# Fitting an antibody to a Gemmobacter histidine kinase

This site poses a mixed chemical problem: its helices expose greasy side chains among acidic and other polar groups. A binder has to cover the former while finding partners for the latter, or leaving them in water.

The target is a histidine kinase from Gemmobacter, possibly just one domain: MLINWTRVQELRDEIGHDSFAEVVAVFLDESDTVIARPSLTAEDLHFLRGAALNLGFAELAEACSRTADRHVVTALYAASKASLLAEAI

The starting binder is an antibody Fv: VH: DVKLQESGGGLVQPGGSLKLSCAASGFTFSNYDTSWVRQTPEKRLEWVAYIWNDSSRKYYPDTVKGRFTISRDNAKNTLYLQMNSLKEDTAMYYCAREGFFLPKSLGLDVWGAGTTVTVSS VL: DIQMTQSPSSLSASLGGKVTITCKASQDIRNVLAWYQHKPGKGPRLLIHYAFLLLPGIPSRFSGSGSGRDYSFSISNLEPEDIATYYCLQANVGLTFGGGTKLEIK

The predicted pose of the binder on its target:
Amino acid sequence: MLINWTRVQELRDEIGHDSFAEVVAVFLDESDTVIARPSLTAEDLHFLRGAALNLGFAELAEACSRTADRHVVTALYAASKASLLAEAI
Amino acid sequence: DVKLQESGGGLVQPGGSLKLSCAASGFTFSNYDTSWVRQTPEKRLEWVAYIWNDSSRKYYPDTVKGRFTISRDNAKNTLYLQMNSLKEDTAMYYCAREGFFLPKSLGLDVWGAGTTVTVSS
Amino acid sequence: DIQMTQSPSSLSASLGGKVTITCKASQDIRNVLAWYQHKPGKGPRLLIHYAFLLLPGIPSRFSGSGSGRDYSFSISNLEPEDIATYYCLQANVGLTFGGGTKLEIK
């Protein structure tokens, strides 16, 4: 629901277990930068949606397509990031 | 199997028009941004159009801006390129999708085999 | 617009050998660089993204490296199937391809 764990496993298999943590860290660093902006442009939401689909953040990806509500996007990103790091990293 | 297939290429006169199509299958087309890229007779690859997954943004280089229009129909899993006022546009035209595998997004990870457009008087 | 300078434009090498191709960007592209293999009659094939990450199924004899403005691509243990034209692509700002490198194996 929050995380598509099948997608997370696909990503891990595609990148290789040795490189997974590094690639995820790069994605999260860039996403953290975008989330920290005072407001989110259409380009920012489009970037976050792509990152979310790649990382398996299913609810965030849907929210980025549906709404520009920064509080919704920020909350879903924080929850998704925490869940991924607790379970996969 | 993930696949893109172009069609609609052919011989046209200078100043003419042509519409290319690209059929997508084997993936959720509406999740992906897509592009048209051409290979010139000199074997250079040139990006010519880019469209967001929801059609809300479209981008073109100056060489084709105002003459080419990219569009998509997500219900039909099809990408289009309308080419008008053709001139030095002879090339093999490829459609391609933007992959999600890059940390900063952006590698065209699936390409079609291409369709040839020849502009000749 | 970011310019990409790819070198060399062509090269010839022996089976089992190693070749290196370079791409230089006109400004920092933050590793947002891909390498493609292109054979006649087919669409380009993505080999490497983010300068050094191999796609699934790409043999480890292909490699990429570099940062900032300067990037390299190498093929070791050359095989007949490696006859192709190779291109880099920067995607940090817009999309710009390198001029291509035609590889022949003798």

Its heavy chain (HC) and light chain (LC) are each numbered sequentially. All structures and binding changes here come from computer prediction, not measurement. Each design is compared with the reference, the best so far, initially the starting Fv.

## HC S30F/R57Y and LC L53P

Problem: HC S30 grazes target R49, HC R57 forms a salt bridge with target E43, and LC L53 rests on target V23. Do these replacements help or hurt?

Solution: They hurt predicted binding badly, and no reliable pose emerges. Tyrosine cannot keep the salt bridge and proline constrains the backbone, so several causes are plausible.

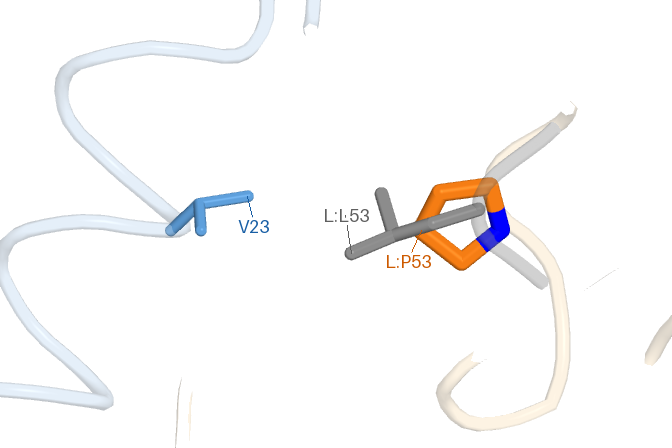
LC L53P (old side chain gray, new orange), overlaid on the earlier pose near target V23 (blue). Dashes in these pictures mark polar contacts in a single prediction; the text goes by what most predictions agree on, which may be fewer bonds.

## HC D33G/R57Q and LC P56L

Problem: HC D33 hydrogen-bonds to target H46, HC R57 pairs with target E43, and LC P56 meets target E14. Is binding up, down or flat?

Solution: Far down in the prediction, with no trustworthy placement. Removing the aspartate's carboxylate and the arginine's charge may strip away polar anchors.

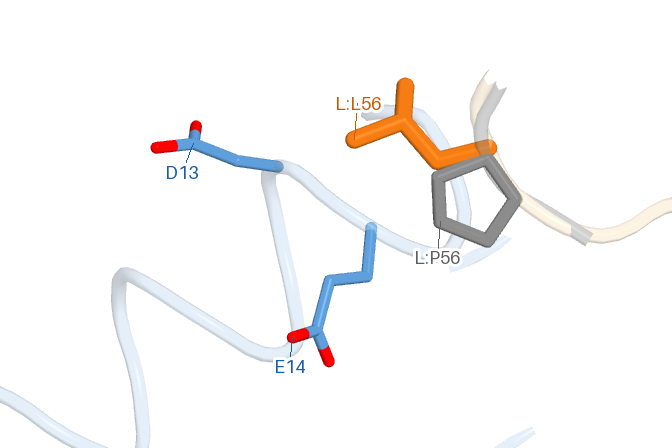
LC P56L, overlaid on the earlier pose near target D13 and E14.

## HC N31D/R57K/E98N

Problem: HC N31 lies against target L53, HC R57 pairs with target E43, and HC E98 has no steady target contact. Does the new design bind more or less avidly?

Solution: More avidly, by prediction, and it becomes the reference. HC D31 gains a salt bridge and backbone hydrogen bond with target R49, HC K57 retains the E43 pairing, and HC N98 remains unengaged. HC P103 now meets target E30. The added charge pair may explain the gain, though no replacement is tested alone.

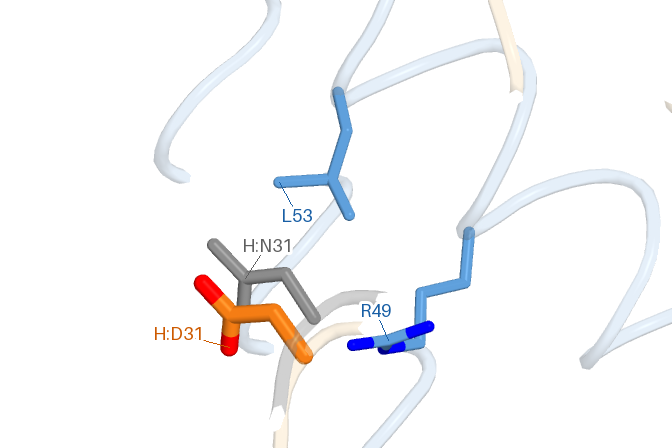
HC N31D beside target R49 and L53.

## HC F100A and LC L53K/P56R

Problem: HC F100 covers target G50, L53 and N54. LC L53 now lacks a steady partner, and LC P56 touches target E14. Do the replacements help or hurt?

Solution: They are predicted to hurt greatly. LC K53 and R56 form salt bridges with target E22 and D13, respectively, but HC A100 keeps only a backbone hydrogen bond to target N54. Exposed charge pairs probably cannot repay the lost aromatic packing.

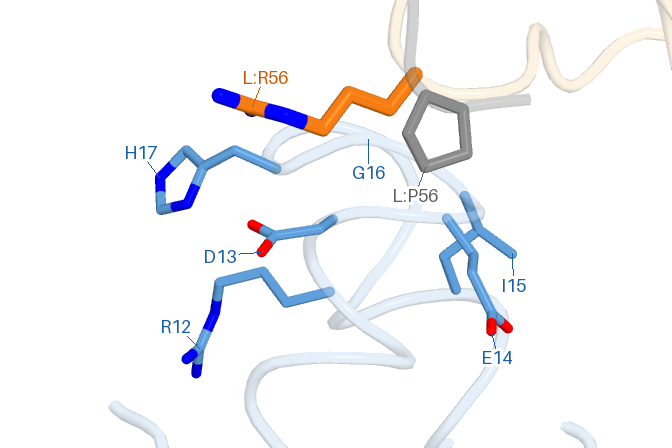
LC P56R near target R12 through H17, with the old binder overlaid on the new pose.

## HC W52D/F101Q/P103I

Problem: HC W52 spans target A42, E43 and H46. HC F101 brushes target E14, F27 and N54, while HC P103 meets target E30. Up, down or flat?

Solution: Predicted binding is sharply down, and the pose is uncertain. Trading tryptophan's broad ring for an acid near target E43 is a likely cause.

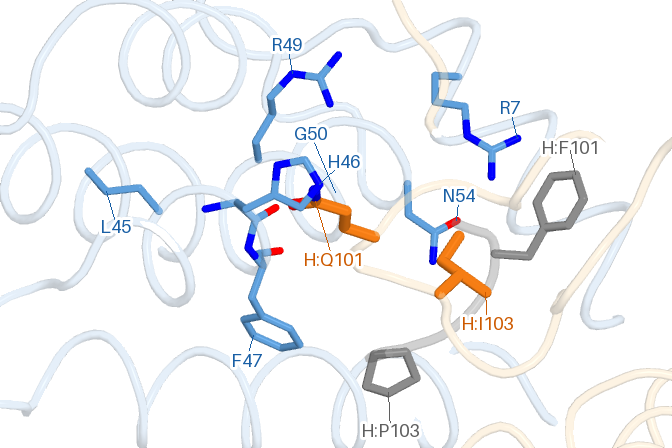
HC P103I/F101Q, overlaid on the earlier pose near target H46, F47, G50 and N54.

## HC K57D and LC R30D/L53F

Problem: HC K57 and LC R30 form salt bridges with target E43 and E30, respectively, while LC L53 is unengaged. Is binding more or less avid?

Solution: Less avid, the prediction suggests. HC D57 loses contact, and LC D30 puts like charge beside target E30. The charge reversals probably outweigh LC F53 reaching target V23 and HC K104 pairing with target E30.

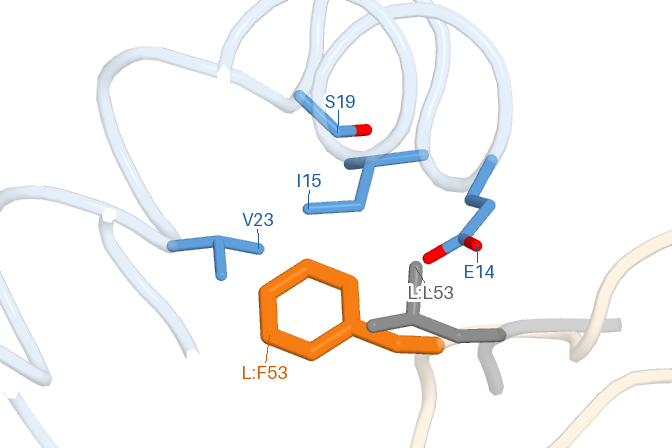
LC L53F near target E14, I15, S19 and V23.

## HC F100H and LC L53V/L54Y

Problem: HC F100 covers target G50, L53 and N54, LC L53 has no stable contact, and LC L54 skims target E14. Does this combination help or hurt?

Solution: It hurts computed binding. LC V53 reaches target I15, and LC Y54 stays marginal. HC H100 loses the contact with target G50 and the backbone hydrogen bond to N54, suggesting that a smaller, polar ring fits less well.

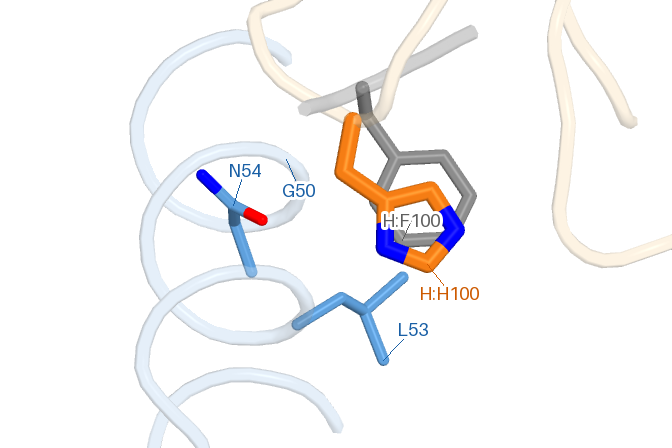
HC F100H against target G50, L53 and N54.

## HC L102Y/K104P/L108M

Problem: HC L102 touches target F27, HC K104 grazes target E30 and F47, and HC L108 makes no lasting target contact. Up, down or flat?

Solution: Down, as modelled. HC Y102 meets target V23 and F27, HC P104 meets target F27 and F47, and HC M108 stays unengaged. HC P103 leaves target E30. The contacts do not readily explain the decline, though consecutive prolines might strain the loop.

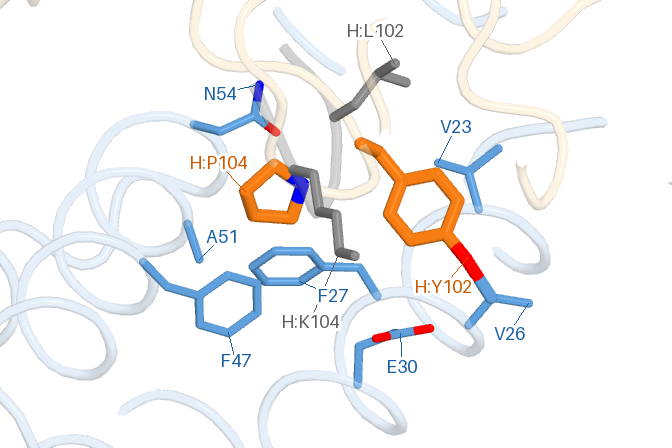
HC L102Y/K104P near target V23, F27, E30 and F47.

## HC D33E and LC Y50I/L54V

Problem: HC D33 hydrogen-bonds to target H46, LC Y50 leans on target V26, and LC L54 brushes target E14. Does the design bind more or less avidly?

Solution: Much less avidly in the prediction, without a dependable pose. Glutamate keeps the charge but may be too long for the hydrogen bond; losing the tyrosine ring could also matter.

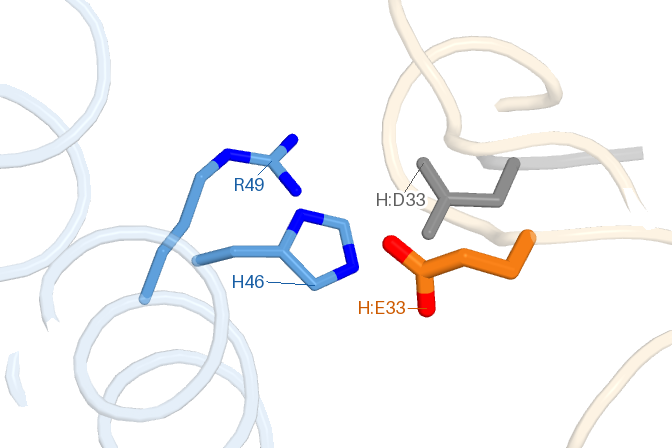
HC D33E near target H46 and R49.

## HC F101H/L102F

Problem: HC F101 only skims target E14, F27 and N54, while HC L102 rests on target F27. Do these replacements help or hurt?

Solution: Neither; predicted binding is about the same, so the reference stands. HC H101 contacts target F27 and hydrogen-bonds to N54, but HC F102 disengages and HC P103 leaves target E30. Gains and losses may cancel.

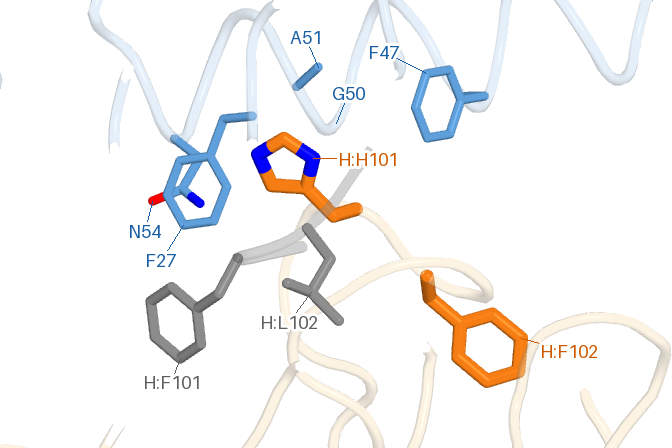
HC L102F/F101H near target F27, F47 and N54, with the old binder overlaid on the new pose.

## HC D31Q/D33H

Problem: HC D31 pairs with target R49, and HC D33 with target H46. Is binding up, down or flat?

Solution: Steeply down by computation, with no convincing pose. Both acids facing this basic stretch of helix disappear, which probably removes its charge complement.

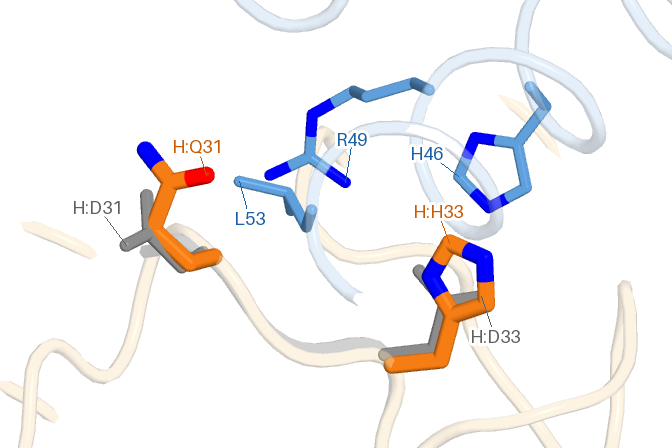
HC D31Q/D33H, overlaid on the earlier pose near target H46, R49 and L53.

## HC D33Y/W52Q

Problem: HC D33 and W52 both touch target H46, and the tryptophan extends over target A42 and E43. More avid or less?

Solution: Far less avid, it is predicted, and the Fv cannot be placed reliably. A ring at HC 33 apparently cannot stand in for the original pairing of a short acid and a broad aromatic.

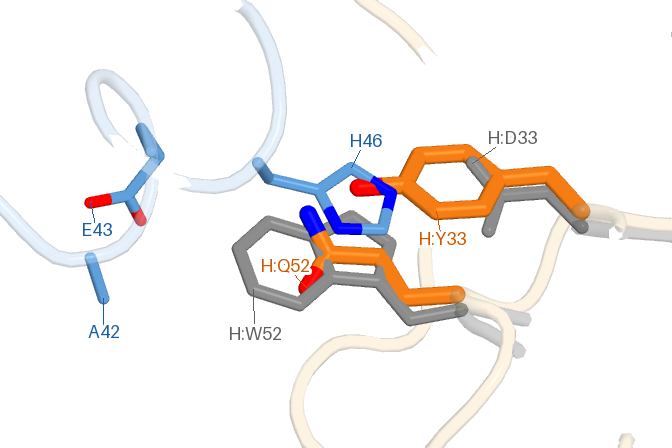
HC W52Q/D33Y, overlaid on the earlier pose near target A42, E43 and H46.

## HC D33S/F100L

Problem: HC D33 hydrogen-bonds to target H46, and HC F100 covers target G50, L53 and N54. Does this pair help or hurt?

Solution: It hurts predicted binding severely, leaving the pose unresolved. Serine can hydrogen-bond and leucine is greasy, but the missing charge, the missing ring or both may be decisive.

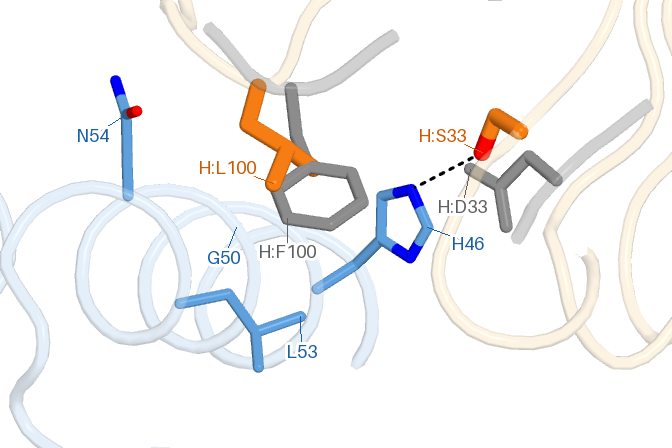
HC F100L/D33S near target H46, G50, L53 and N54.

## HC K57E/F100I and LC Y50D

Problem: HC K57 pairs with target E43, HC F100 lies across target G50, L53 and N54, and LC Y50 meets target V26. Up, down or flat?

Solution: Modelled binding is far down, with no credible pose. Losing both rings and turning an acid toward target E43 could each contribute.

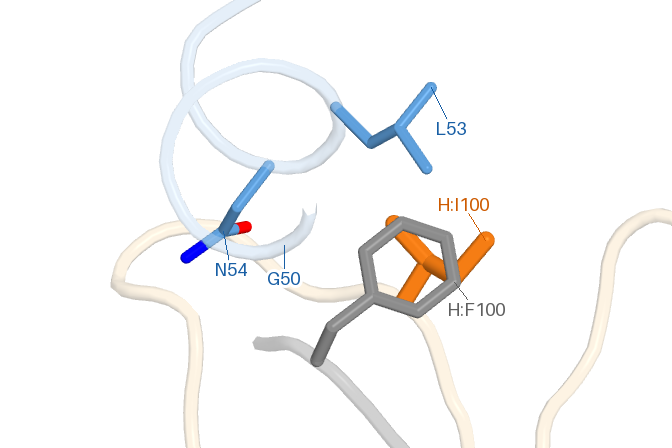
HC F100I, overlaid on the earlier pose near target G50, L53 and N54.

## HC L102D and LC L53F

Problem: HC L102 contacts target F27, while LC L53 has no steady partner. Does the design bind more or less avidly?

Solution: Apparently neither; predicted binding hardly changes, and the reference stays. LC F53 spreads over target S19, E22 and V23. This may offset HC D102 merely grazing target F27 and HC D31 losing its salt bridge to target R49.

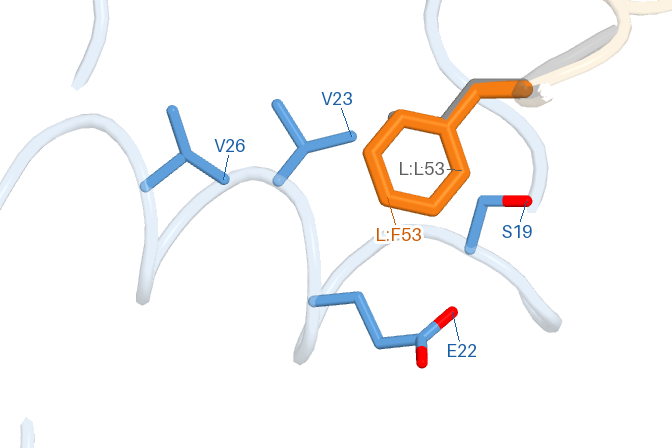
LC L53F near target S19, E22, V23 and V26, with the old binder overlaid on the new pose.

## HC N53D and LC L53K

Problem: HC N53 brushes target H46 and R49, and LC L53 is unengaged. Do the replacements help or hurt?

Solution: They are expected to hurt greatly. HC D53 pairs with target R49, but LC K53 finds no steady partner and LC R30 loses its salt bridge to target E30. This exchange hardly explains so large a drop.

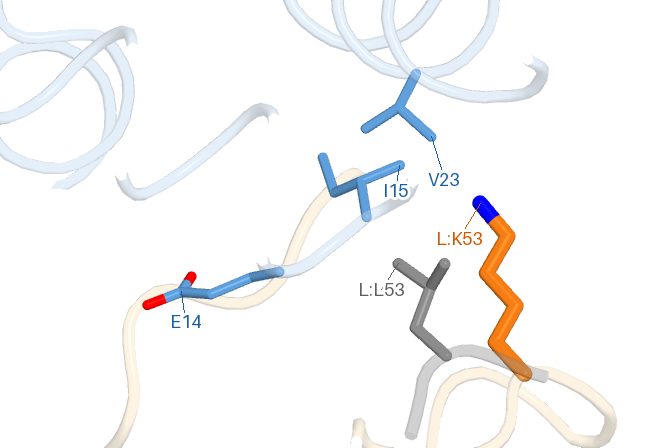
LC L53K near target E14, I15 and V23.

## HC F101I/P103V

Problem: HC F101 skims target E14, F27 and N54, and HC P103 touches target E30. Is binding up, down or flat?

Solution: Up in the prediction, making this the reference. The pose shifts: HC I101 meets target L53 and forms a backbone hydrogen bond with N54, while HC V103 nestles against target F27, F47 and G50. HC F100 trades target L53 for I15 and F27, HC Y59 hydrogen-bonds to target E43, and HC D31 releases target R49.

Together, the branched side chains probably seat the loop better on the hydrophobic patch. The earlier, similar HC P103I came with W52D and F101Q, which may have masked any benefit.

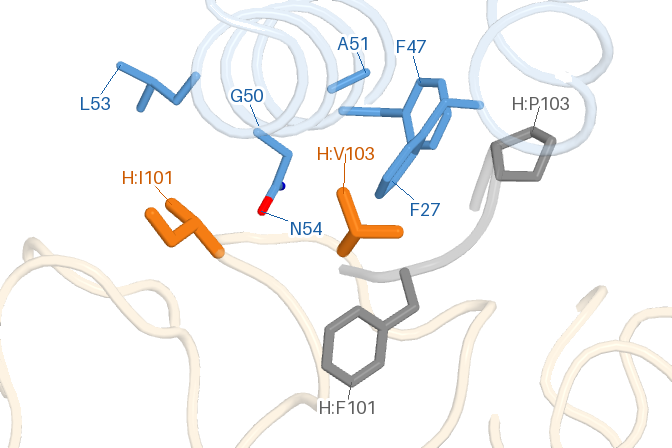
HC P103V/F101I near target F27, F47, G50, L53 and N54, with the old binder overlaid on the new pose.

## HC F100G/L106F and LC F52Y

Problem: HC F100 now covers target I15, V23, F27 and N54. HC L106 touches target F27, and LC F52 grazes target E22. More avid or less?

Solution: Less avid, by prediction. HC F106 spreads across target V23, V26 and F27, but HC G100 only brushes target N54 and LC L53 leaves target V23. LC Y52 remains marginal. The added ring probably cannot make up for the one removed.

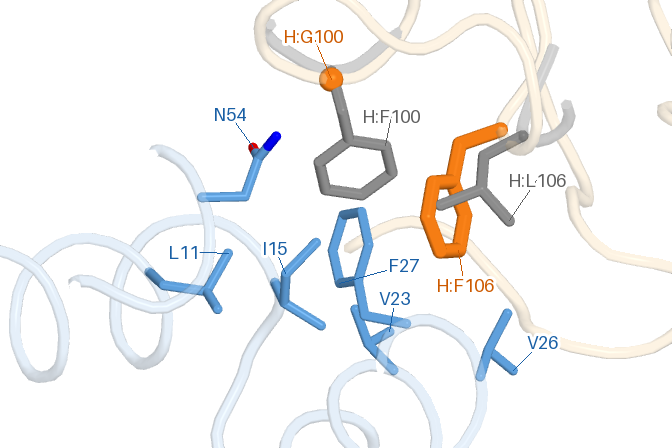
HC F100G/L106F near target I15, V23, V26, F27 and N54.

## What this target wants

The best design carries HC N31D/R57K/E98N/F101I/P103V: VH: DVKLQESGGGLVQPGGSLKLSCAASGFTFSDYDTSWVRQTPEKRLEWVAYIWNDSSKKYYPDTVKGRFTISRDNAKNTLYLQMNSLKEDTAMYYCARNGFILVKSLGLDVWGAGTTVTVSS VL: DIQMTQSPSSLSASLGGKVTITCKASQDIRNVLAWYQHKPGKGPRLLIHYAFLLLPGIPSRFSGSGSGRDYSFSISNLEPEDIATYYCLQANVGLTFGGGTKLEIK

Its predicted binding is far better than that of the starting Fv, with moderate confidence in the interface.

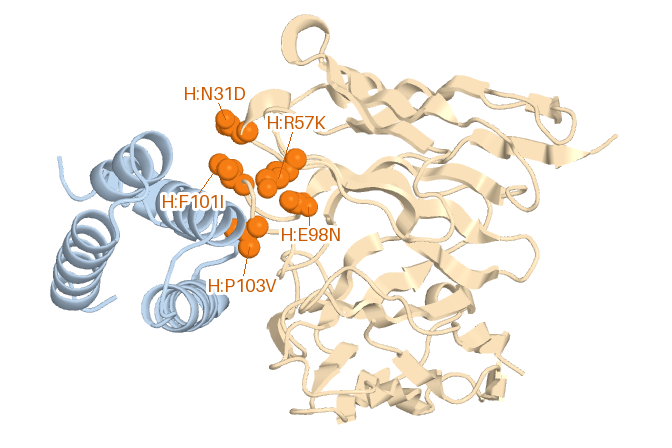
The final complex, with the target pale blue, the binder pale orange and side chains that differ from the start as orange spheres.

The predictions favor hydrophobic coverage around target F27 by the third HC binding loop: phenylalanine at HC 100 and branched side chains at HC 101 and 103, supported by HC L106. HC 102 seems more tolerant, at least in the earlier pose. LC Y50, L53 and P56 extend the coverage to target V26, V23 and I15, respectively.

Around target H46, they favor a short acid at HC 33 and tryptophan at HC 52. Target E43 is well served by a positive residue at HC 57 and a hydrogen bond from HC Y59, and target E30 by a positive residue at LC 30.

They disfavor acids facing those glutamates and giving up core packing for peripheral salt bridges. Every design replacing HC D33, W52 or F100 loses predicted binding, although each also carries other replacements, so the individual contributions remain inferences.